Minibinder substitutions against a DUF35 domain-containing protein

The target was a DUF35 domain-containing protein from unclassified Chloroflexota.

Target sequence: MGTLHSLEHPVQAGVWHGSIPLEHRYTAGVAGERFLHGLKEGKIYGTRCAHCDYTYVPARMYCERCLAHLGEQAWLEIGLEGELRSFTEVHLDPSGQRLAKPRWVGLVRLGGASGVLMHNLEGVTPENARVGLAVKAVFRPAKERSGSINDIRHFAPA

Starting binder sequence: GERYFAIRPRRSGDRYDVYLAIGDSPAEVEDLIDDPSLEAYASSPTLENAIEFALELARQLSR

Predicted complex (target, then binder):
């Protein structure tokens, strides 16, 4: 188990820091394969915990809140449309090297999901960028899909 | 080491810079991000966006 350090210190000038190691109960077996296979088909699936009334995307086999097993009946197609909850300009790749071109990253709440999905944005401009902007997943062509989160090329204004 | 992030308002007031570092303590990480040559990993137009981005990124990186 990791230690959660909250961002308790406010917006004033200075340095904020925090470490948020989260424990996830994601089983790679059937849930992982089924979710990723759905992406290869251009579909986004999730799993709903009926006890907590919480729908996970990506799909999970166990509820993070009540630990219930999310079996076959918990699976549902979420759809490709959502709303933009956050947008951020990213300057470095995961290794810390400068990107040739900054990329925009959004947190998207898909219409059937309770949480957010982080992914690249395209077509977001100063004129339309806002929390609540309607967005839609844009997939790579089927021949280029490999069963990964990157099968979604980006989200764009709907 | 553990992953840390820090959020710094720009002096211009129009952006919030997000830094990521790996260290063994908050003090070590603060020393690393005090380097004026260190580039921010990302920047957000509001503190709320920066916080939400950092929290979700931390969730993803802990997998």
């Amino acid at each position: 188990m990791g230690t959660l350090h909250s961002l308790e210190h406010p917006v004033q000038a200075g340095v904020w820091h925090g470490s948020i190691p989260l424990e996830h109960r994601y089983t790679a077996g059937v849930a992982g394969e089924r979710f990723l296979h759905g992406l290869k088909e251009g579909k986004i699936y999730g799993t709903r915990c009926a006890h907590c009334d919480y729908t996970y995307v990506p799909a999970r086999m166990y509820c993070e809140r009540c630990l219930a097993h999310l079996g076959e009946q918990a699976w549902l197609e979420i759809g490709l449309e959502g709303e933009l909850r956050s947008f951020t300009e990213v300057h470095l790749d995961p290794s810390g090297q400068r990107l040739a071109k900054p990329r925009w990253v959004g947190l998207v709440r898909l219409g059937g999901a309770s949480g957010v999905l982080m992914h690249n944005l395209e077509g977001v401009t100063p004129e339309n960028a806002r929390v609540g902007l309607a967005v839609k997943a844009v997939f790579r062509p089927a021949k280029e899909r490999s069963g990964s989160i990157n099968d979604i090329r980006h989200f764009a204004p709907a | 080491g553990e992953r840390y992030f820090a959020i710094r308002p720009r002096r211009s007031g129009d952006r919030y810079d997000v830094y990521l570092a790996i260290g063994d303590s908050p003090a070590e990480v603060e020393d690393l991000i005090d380097d004026p040559s260190l580039e921010a990993y990302a920047s957000s137009p509001t503190l709320e966006n920066a916080i939400e981005f950092a929290l979700e990124l931390a969730r993803q990186l802990s997998r």

All structures and outcomes here were computed, and none was checked by experiment.

The first mutant, R10Y+R63Q, improved the modelled interface. Binder R10, on the first strand, had made no stable contact, whereas Y10 lay against target L7 and P10 and hydrogen-bonded to the backbone of target E8. In the binder's tail, Q63 only brushed target P21, but it removed a positive charge from beside target R60. The binder also moved, and its R3 paired backbones with target I20. Either added packing or relieved repulsion could explain the gain. This mutant became the reference.

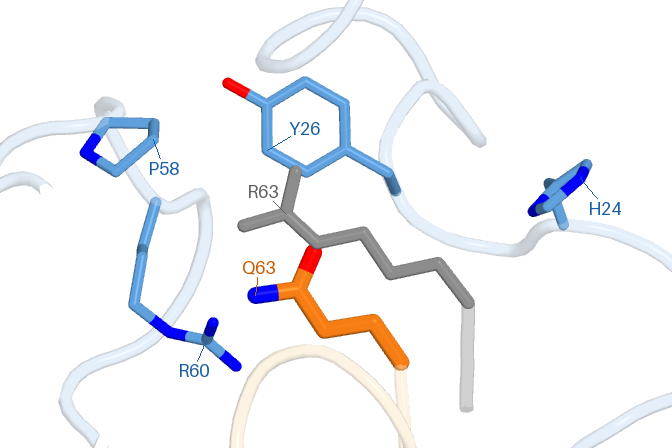
R63Q near target H24, Y26, P58 and R60, with the old side chain gray, the new one orange and target residues blue. Throughout, dashed lines are the polar contacts of just the one model drawn; the text counts only contacts that most of the models share.

With N49Q, the modelled interface improved again. On the binder's second helix, N49 had reached only target S86. Glutamine, one methylene longer, touched target S86, F87 and V131 and hydrogen-bonded to the F87 backbone. The extra reach apparently outweighed losses elsewhere, including the backbone bond from binder Y41 to target L92. N49Q was carried forward.

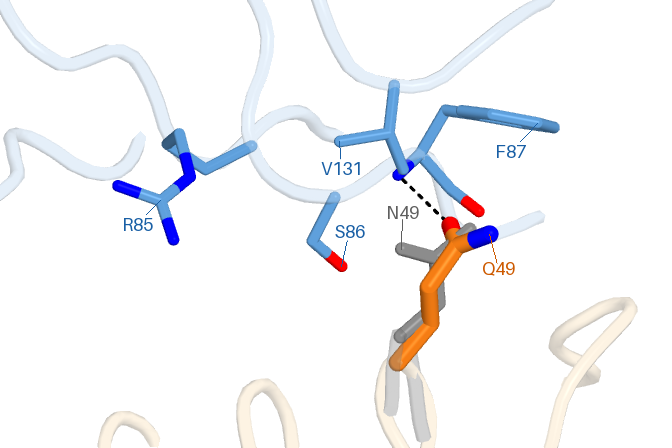
N49Q beside target R85, S86, F87 and V131.

Q49W+A54E made the modelled interface deteriorate sharply. Binder W49 covered the same target residues as glutamine but lost the hydrogen bond to F87. On the same helix, E54 put a carboxylate against target W16, where a methyl group had sat. The binder moved, and its first strand lost packing with target S19 and I20. Either substitution could have been responsible, and neither was kept.

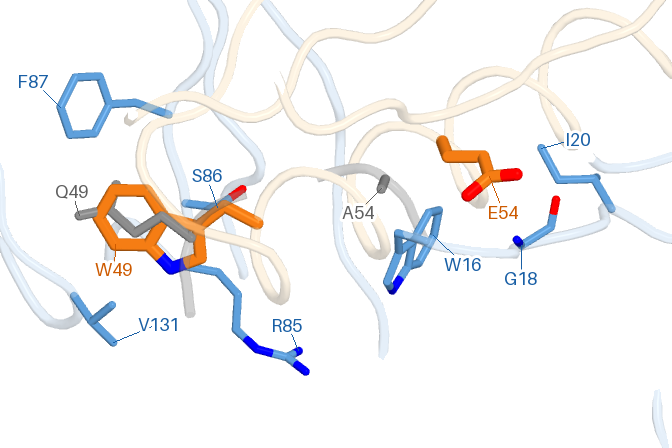
Q49W+A54E with target W16, G18, I20, S86 and F87 among the residues shown.

The modelled interface also deteriorated with L55R. Binder L55, on the second helix, had rested against target W16, while arginine found no lasting partner. The binder was displaced, and its R3 lost backbone pairing with target I20. A nonpolar side chain here probably helped seat the helix. The reference stayed as it was.

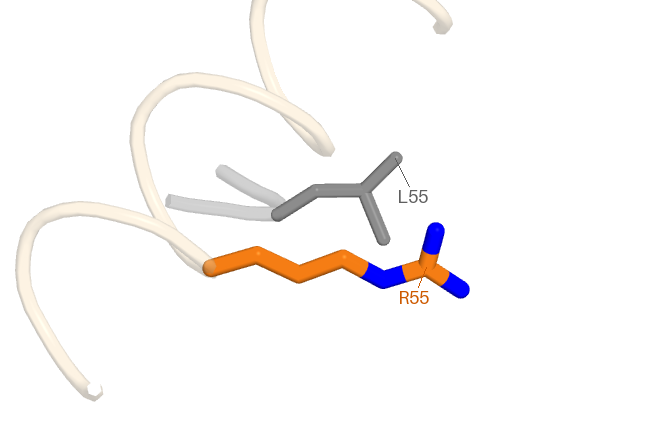
L55R, with the old binder overlaid on the new placement and no target residue near enough to draw.

Q49P+F53Q caused a severe deterioration, leaving no reliable model of how the binder sat, and was dropped. Binder F53 had occupied a largely nonpolar patch formed by target T88, V90, V105 and M118, which a polar amide would suit poorly. Proline at 49 could not supply glutamine's hydrogen bond and may have disturbed the helix. Their separate effects were unknown.

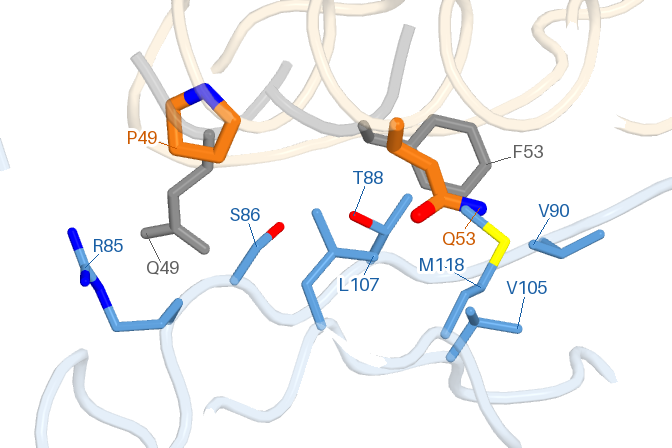
Q49P+F53Q overlaid on the earlier design's placement, near target S86, T88, V90, V105 and M118.

E48L+E52D left the modelled interface about the same. Both positions lay on the binder's second helix. Neither glutamate nor leucine at 48 engaged the target consistently, and shortening E52 to aspartate reduced its packing on target L107 to a faint touch. That contact seemed to matter little, and the reference was retained.

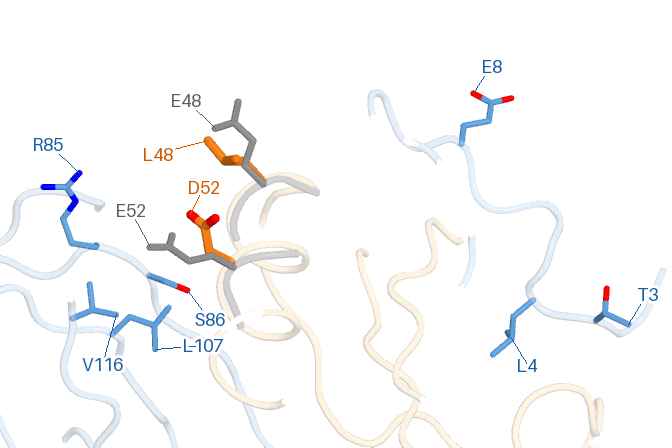
E48L+E52D with target T3, L4, E8, R85, S86, L107 and V116.

For F5Y+E39W, the modelled interface deteriorated markedly. On the binder's first strand, Y5 preserved phenylalanine's contacts with target H17 through I20, including the backbone bond to G18. In a binder loop, W39 traded a salt bridge with target R98 for packing against L92 and R98. These contacts did not readily explain so large a decline, although a poorly accommodated hydroxyl or a bulky indole might have contributed. The pair was discarded.

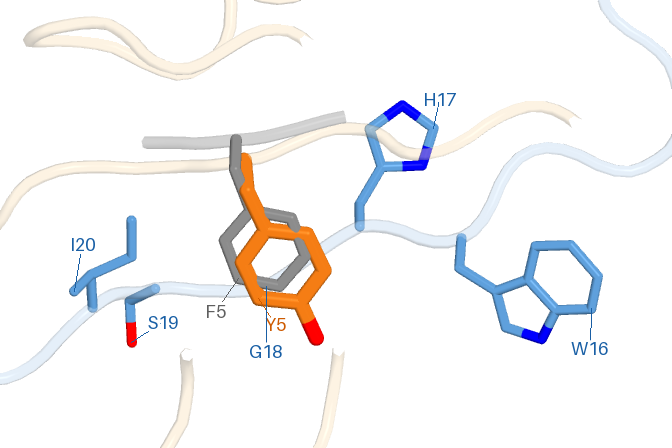
F5Y beside target W16, H17, G18, S19 and I20.

E39A made no appreciable difference to the modelled interface and was not adopted. Alanine gave up the salt bridge and only grazed target L92 and R98. The bridge therefore looked dispensable, and its loss alone was unlikely to explain the previous mutant's decline.

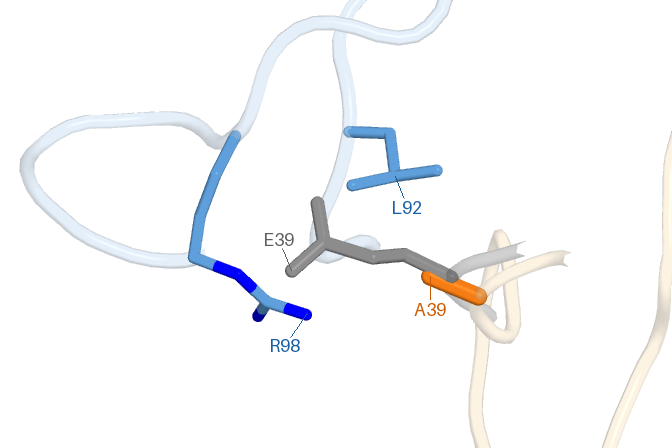
E39A near target L92 and R98.

After A6Q+I7V, the modelled interface was essentially unchanged. Binder A6 had skimmed target V15 through H17, and I7 had paired backbones with target W16. Neither replacement held a stable contact, and binder E30 lost its hydrogen bond to target H17. This part of the first strand appeared tolerant, but the reference stood.

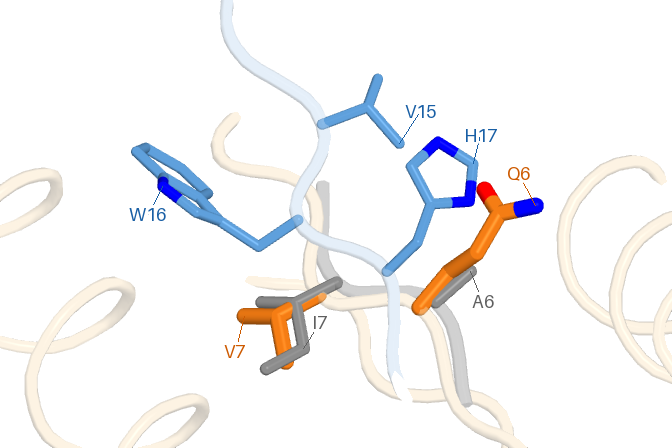
A6Q+I7V alongside target V15, W16 and H17.

S43T+E52D improved the modelled interface. On the binder's third strand, T43 kept serine's backbone pairing with target E89 and its hydrogen bond to target H91, and added a backbone-mediated bond to H91. Threonine retains the hydroxyl, and its branched side chain favors strand geometry. D52 again made only slight contact with target L107. Since E52D had been neutral alongside E48L, S43T was the likelier cause, though it was not tested alone. Both substitutions entered the reference.

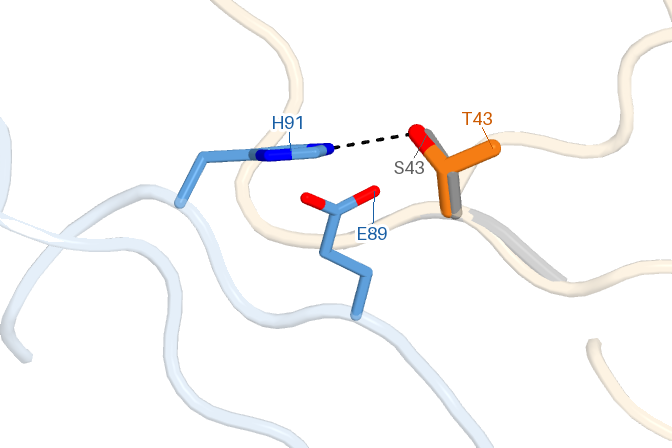
S43T beside target E89 and H91.

The modelled interface deteriorated with F5V+L55Q. Binder F5 had spanned target H17 through I20 and bonded to the G18 backbone, whereas the smaller valine touched only target W16. L55 had no persistent contact in this reference, and Q55 met target L4 as the binder repositioned. Binder E2 and R3 lost their hydrogen bonds to target S19 and I20, suggesting that the first strand had slipped. Neither substitution was retained.

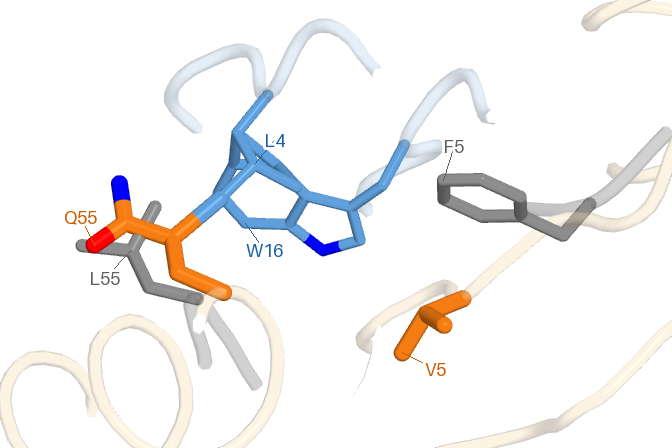
F5V+L55Q near target L4 and W16, with the old binder overlaid on the new placement.

I22A+Y41F also led to a deterioration and was set aside. On the binder's second strand, alanine lost the contact that I22 had made with target I20. On the third, F41 still lay against target V90 and L92 and paired with the H91 backbone, but no longer with that of L92. The binder adopted a different arrangement, which could have reflected either the lost nonpolar bulk or the missing hydroxyl.

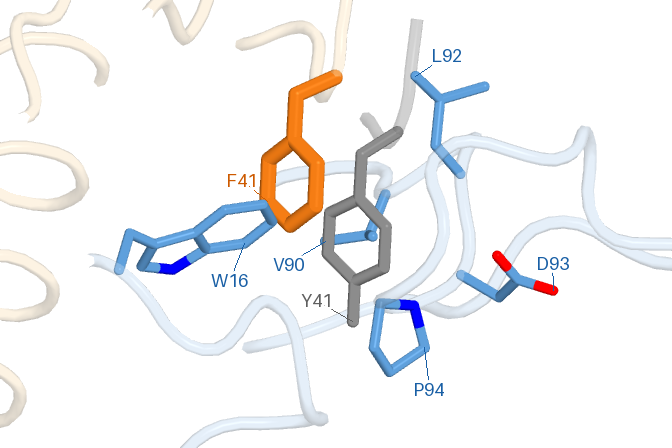
Y41F with target W16, V90, L92, D93 and P94.

With I22Y+Q60N, the modelled interface deteriorated, so the reference held. Binder Y22 also failed to maintain contact with target I20, while position 60 on the second helix remained at the fringe of target M118. The binder moved, and its E2 and Y4 lost target S19. Together with the previous mutant, this suggested that isoleucine fitted position 22 better than a much smaller or larger residue, although both tests included another substitution.

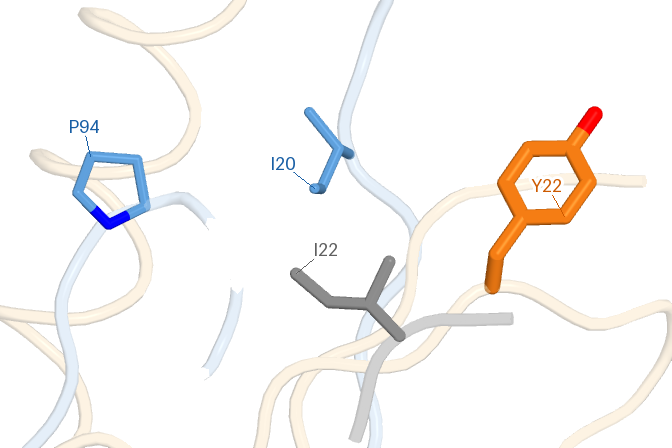
I22Y near target I20 and P94.

F5L+A58D brought a deterioration of the modelled interface and was not kept. Binder L5 lost phenylalanine's contacts with target H17 through I20 and ended up loosely beside target H5 and S6. Position 58, on the second helix, had no stable target contact before or after, but aspartate may have destabilized that helix. As with F5V+L55Q, the binder shifted and its E2 and R3 lost their hydrogen bonds to the target strand.

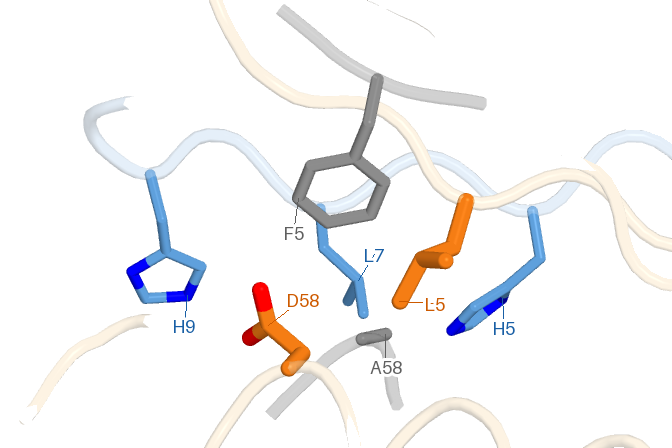
F5L+A58D near target H5, L7 and H9, with the old binder overlaid on the new placement.

Under E2H+A54L, the modelled interface deteriorated steeply. Near the binder's N terminus, histidine lost the packing and hydrogen bond that E2 had made with target S19. L54 left target W16 and scarcely reached I20, and as the binder moved, its I51 lost W16 too. Both mutants that enlarged A54 fared very poorly, hinting at limited room there, though neither isolated the position. The pair was dropped.

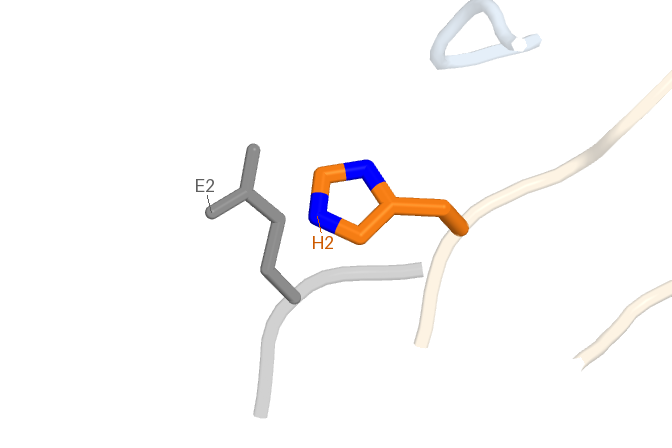
E2H, with the old binder overlaid on the new placement and no target residue near enough to draw.

Q49T made the modelled interface deteriorate. Like the original asparagine, binder T49 touched and hydrogen-bonded to target S86 but did not reach F87 or V131. This single substitution supported the inference that position 49 benefited from a longer polar side chain, and glutamine stayed.

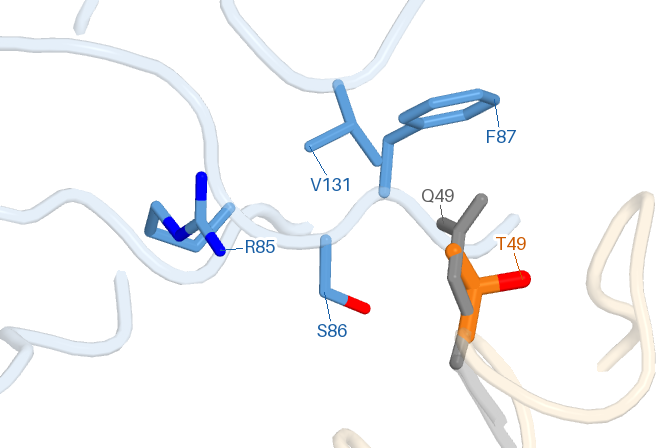
Q49T beside target R85, S86, F87 and V131.

A large deterioration of the modelled interface followed T43Y. Binder Y43 still paired with the backbone of target E89, but merely leaned on target H91 instead of hydrogen-bonding to it. The binder shifted, with its E2 losing target S19 and its F5 losing target H17. Tyrosine was probably too large to place its hydroxyl where serine and threonine had, and T43 was retained.

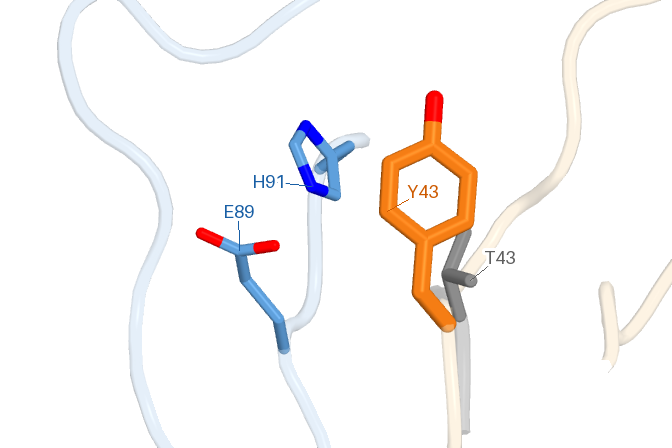
T43Y beside target E89 and H91.

E39D had no clear effect on the modelled interface and was not carried forward. The binder's shorter acidic side chain preserved the salt bridge to target R98. The similar results with glutamate, aspartate and alanine suggested that this loop position contributed little.

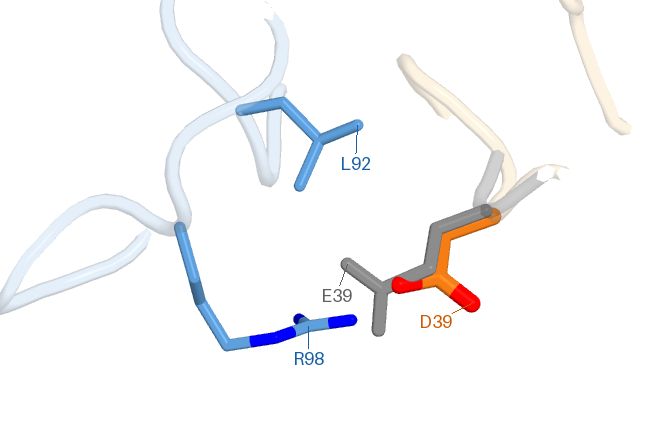
E39D near target L92 and R98.

With G1N, the modelled interface held level. The binder's first residue made only glancing contact with target L22 as either glycine or asparagine, so the added amide apparently found nothing useful to do. The reference was unchanged.

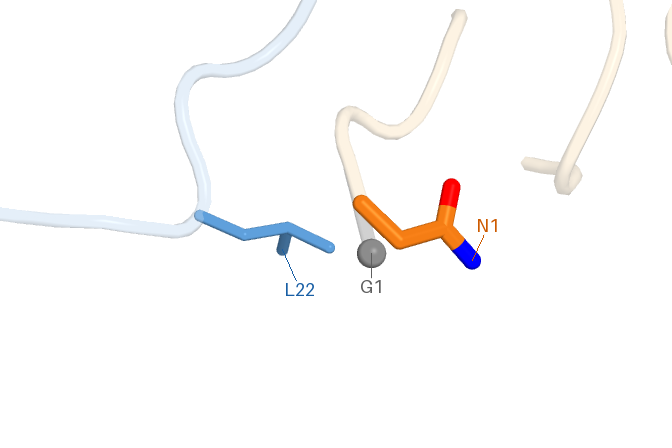
G1N near target L22.

The best design overall was the reference established by S43T+E52D, carrying R10Y+S43T+N49Q+E52D+R63Q relative to the start. Its modelled interface was greatly improved and was predicted with confidence.

Final binder sequence: GERYFAIRPYRSGDRYDVYLAIGDSPAEVEDLIDDPSLEAYATSPTLEQAIDFALELARQLSQ

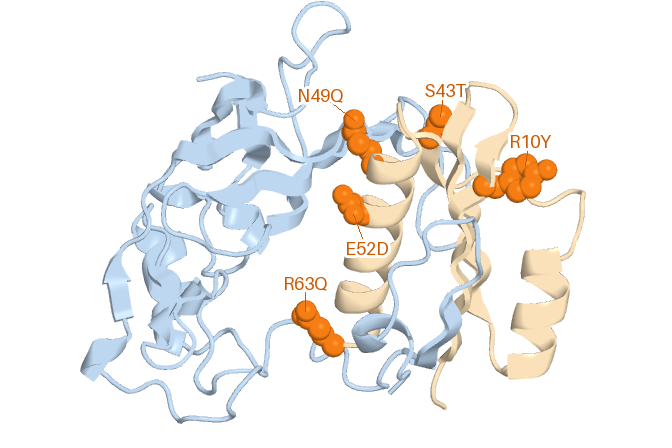
The whole final complex, with the target pale blue, the binder pale orange and side chains that differ from the start as orange spheres.

The predictions favored a binder that paired with two target strands and laid a helix across the neighboring nonpolar surface. Binder R3, F5 and I7 paired with target I20, G18 and W16, supported by binder E2 at target S19 and binder I22 at target I20. Binder Y41 and T43 paired with target E89, H91 and L92. On the helix, binder F53 covered target T88, V90, V105 and M118, while binder I51 and A54 met target W16.

The clearest predicted preferences were for glutamine at binder position 49, long enough to bond to the target F87 backbone, and a small hydroxyl-bearing residue at 43, facing target H91. Arginine at 55 and tyrosine at 43 were each disfavored on their own. Evidence from paired substitutions, and therefore less certain, favored phenylalanine at binder positions 5 and 53, isoleucine at 22, tyrosine at 10 and 41, and alanine at 54. It also argued against proline in the second helix and a positive charge near target R60. Binder positions 1, 6, 7, 48 and 52 tolerated the substitutions tried, and the models did not require a salt bridge from position 39 to target R98.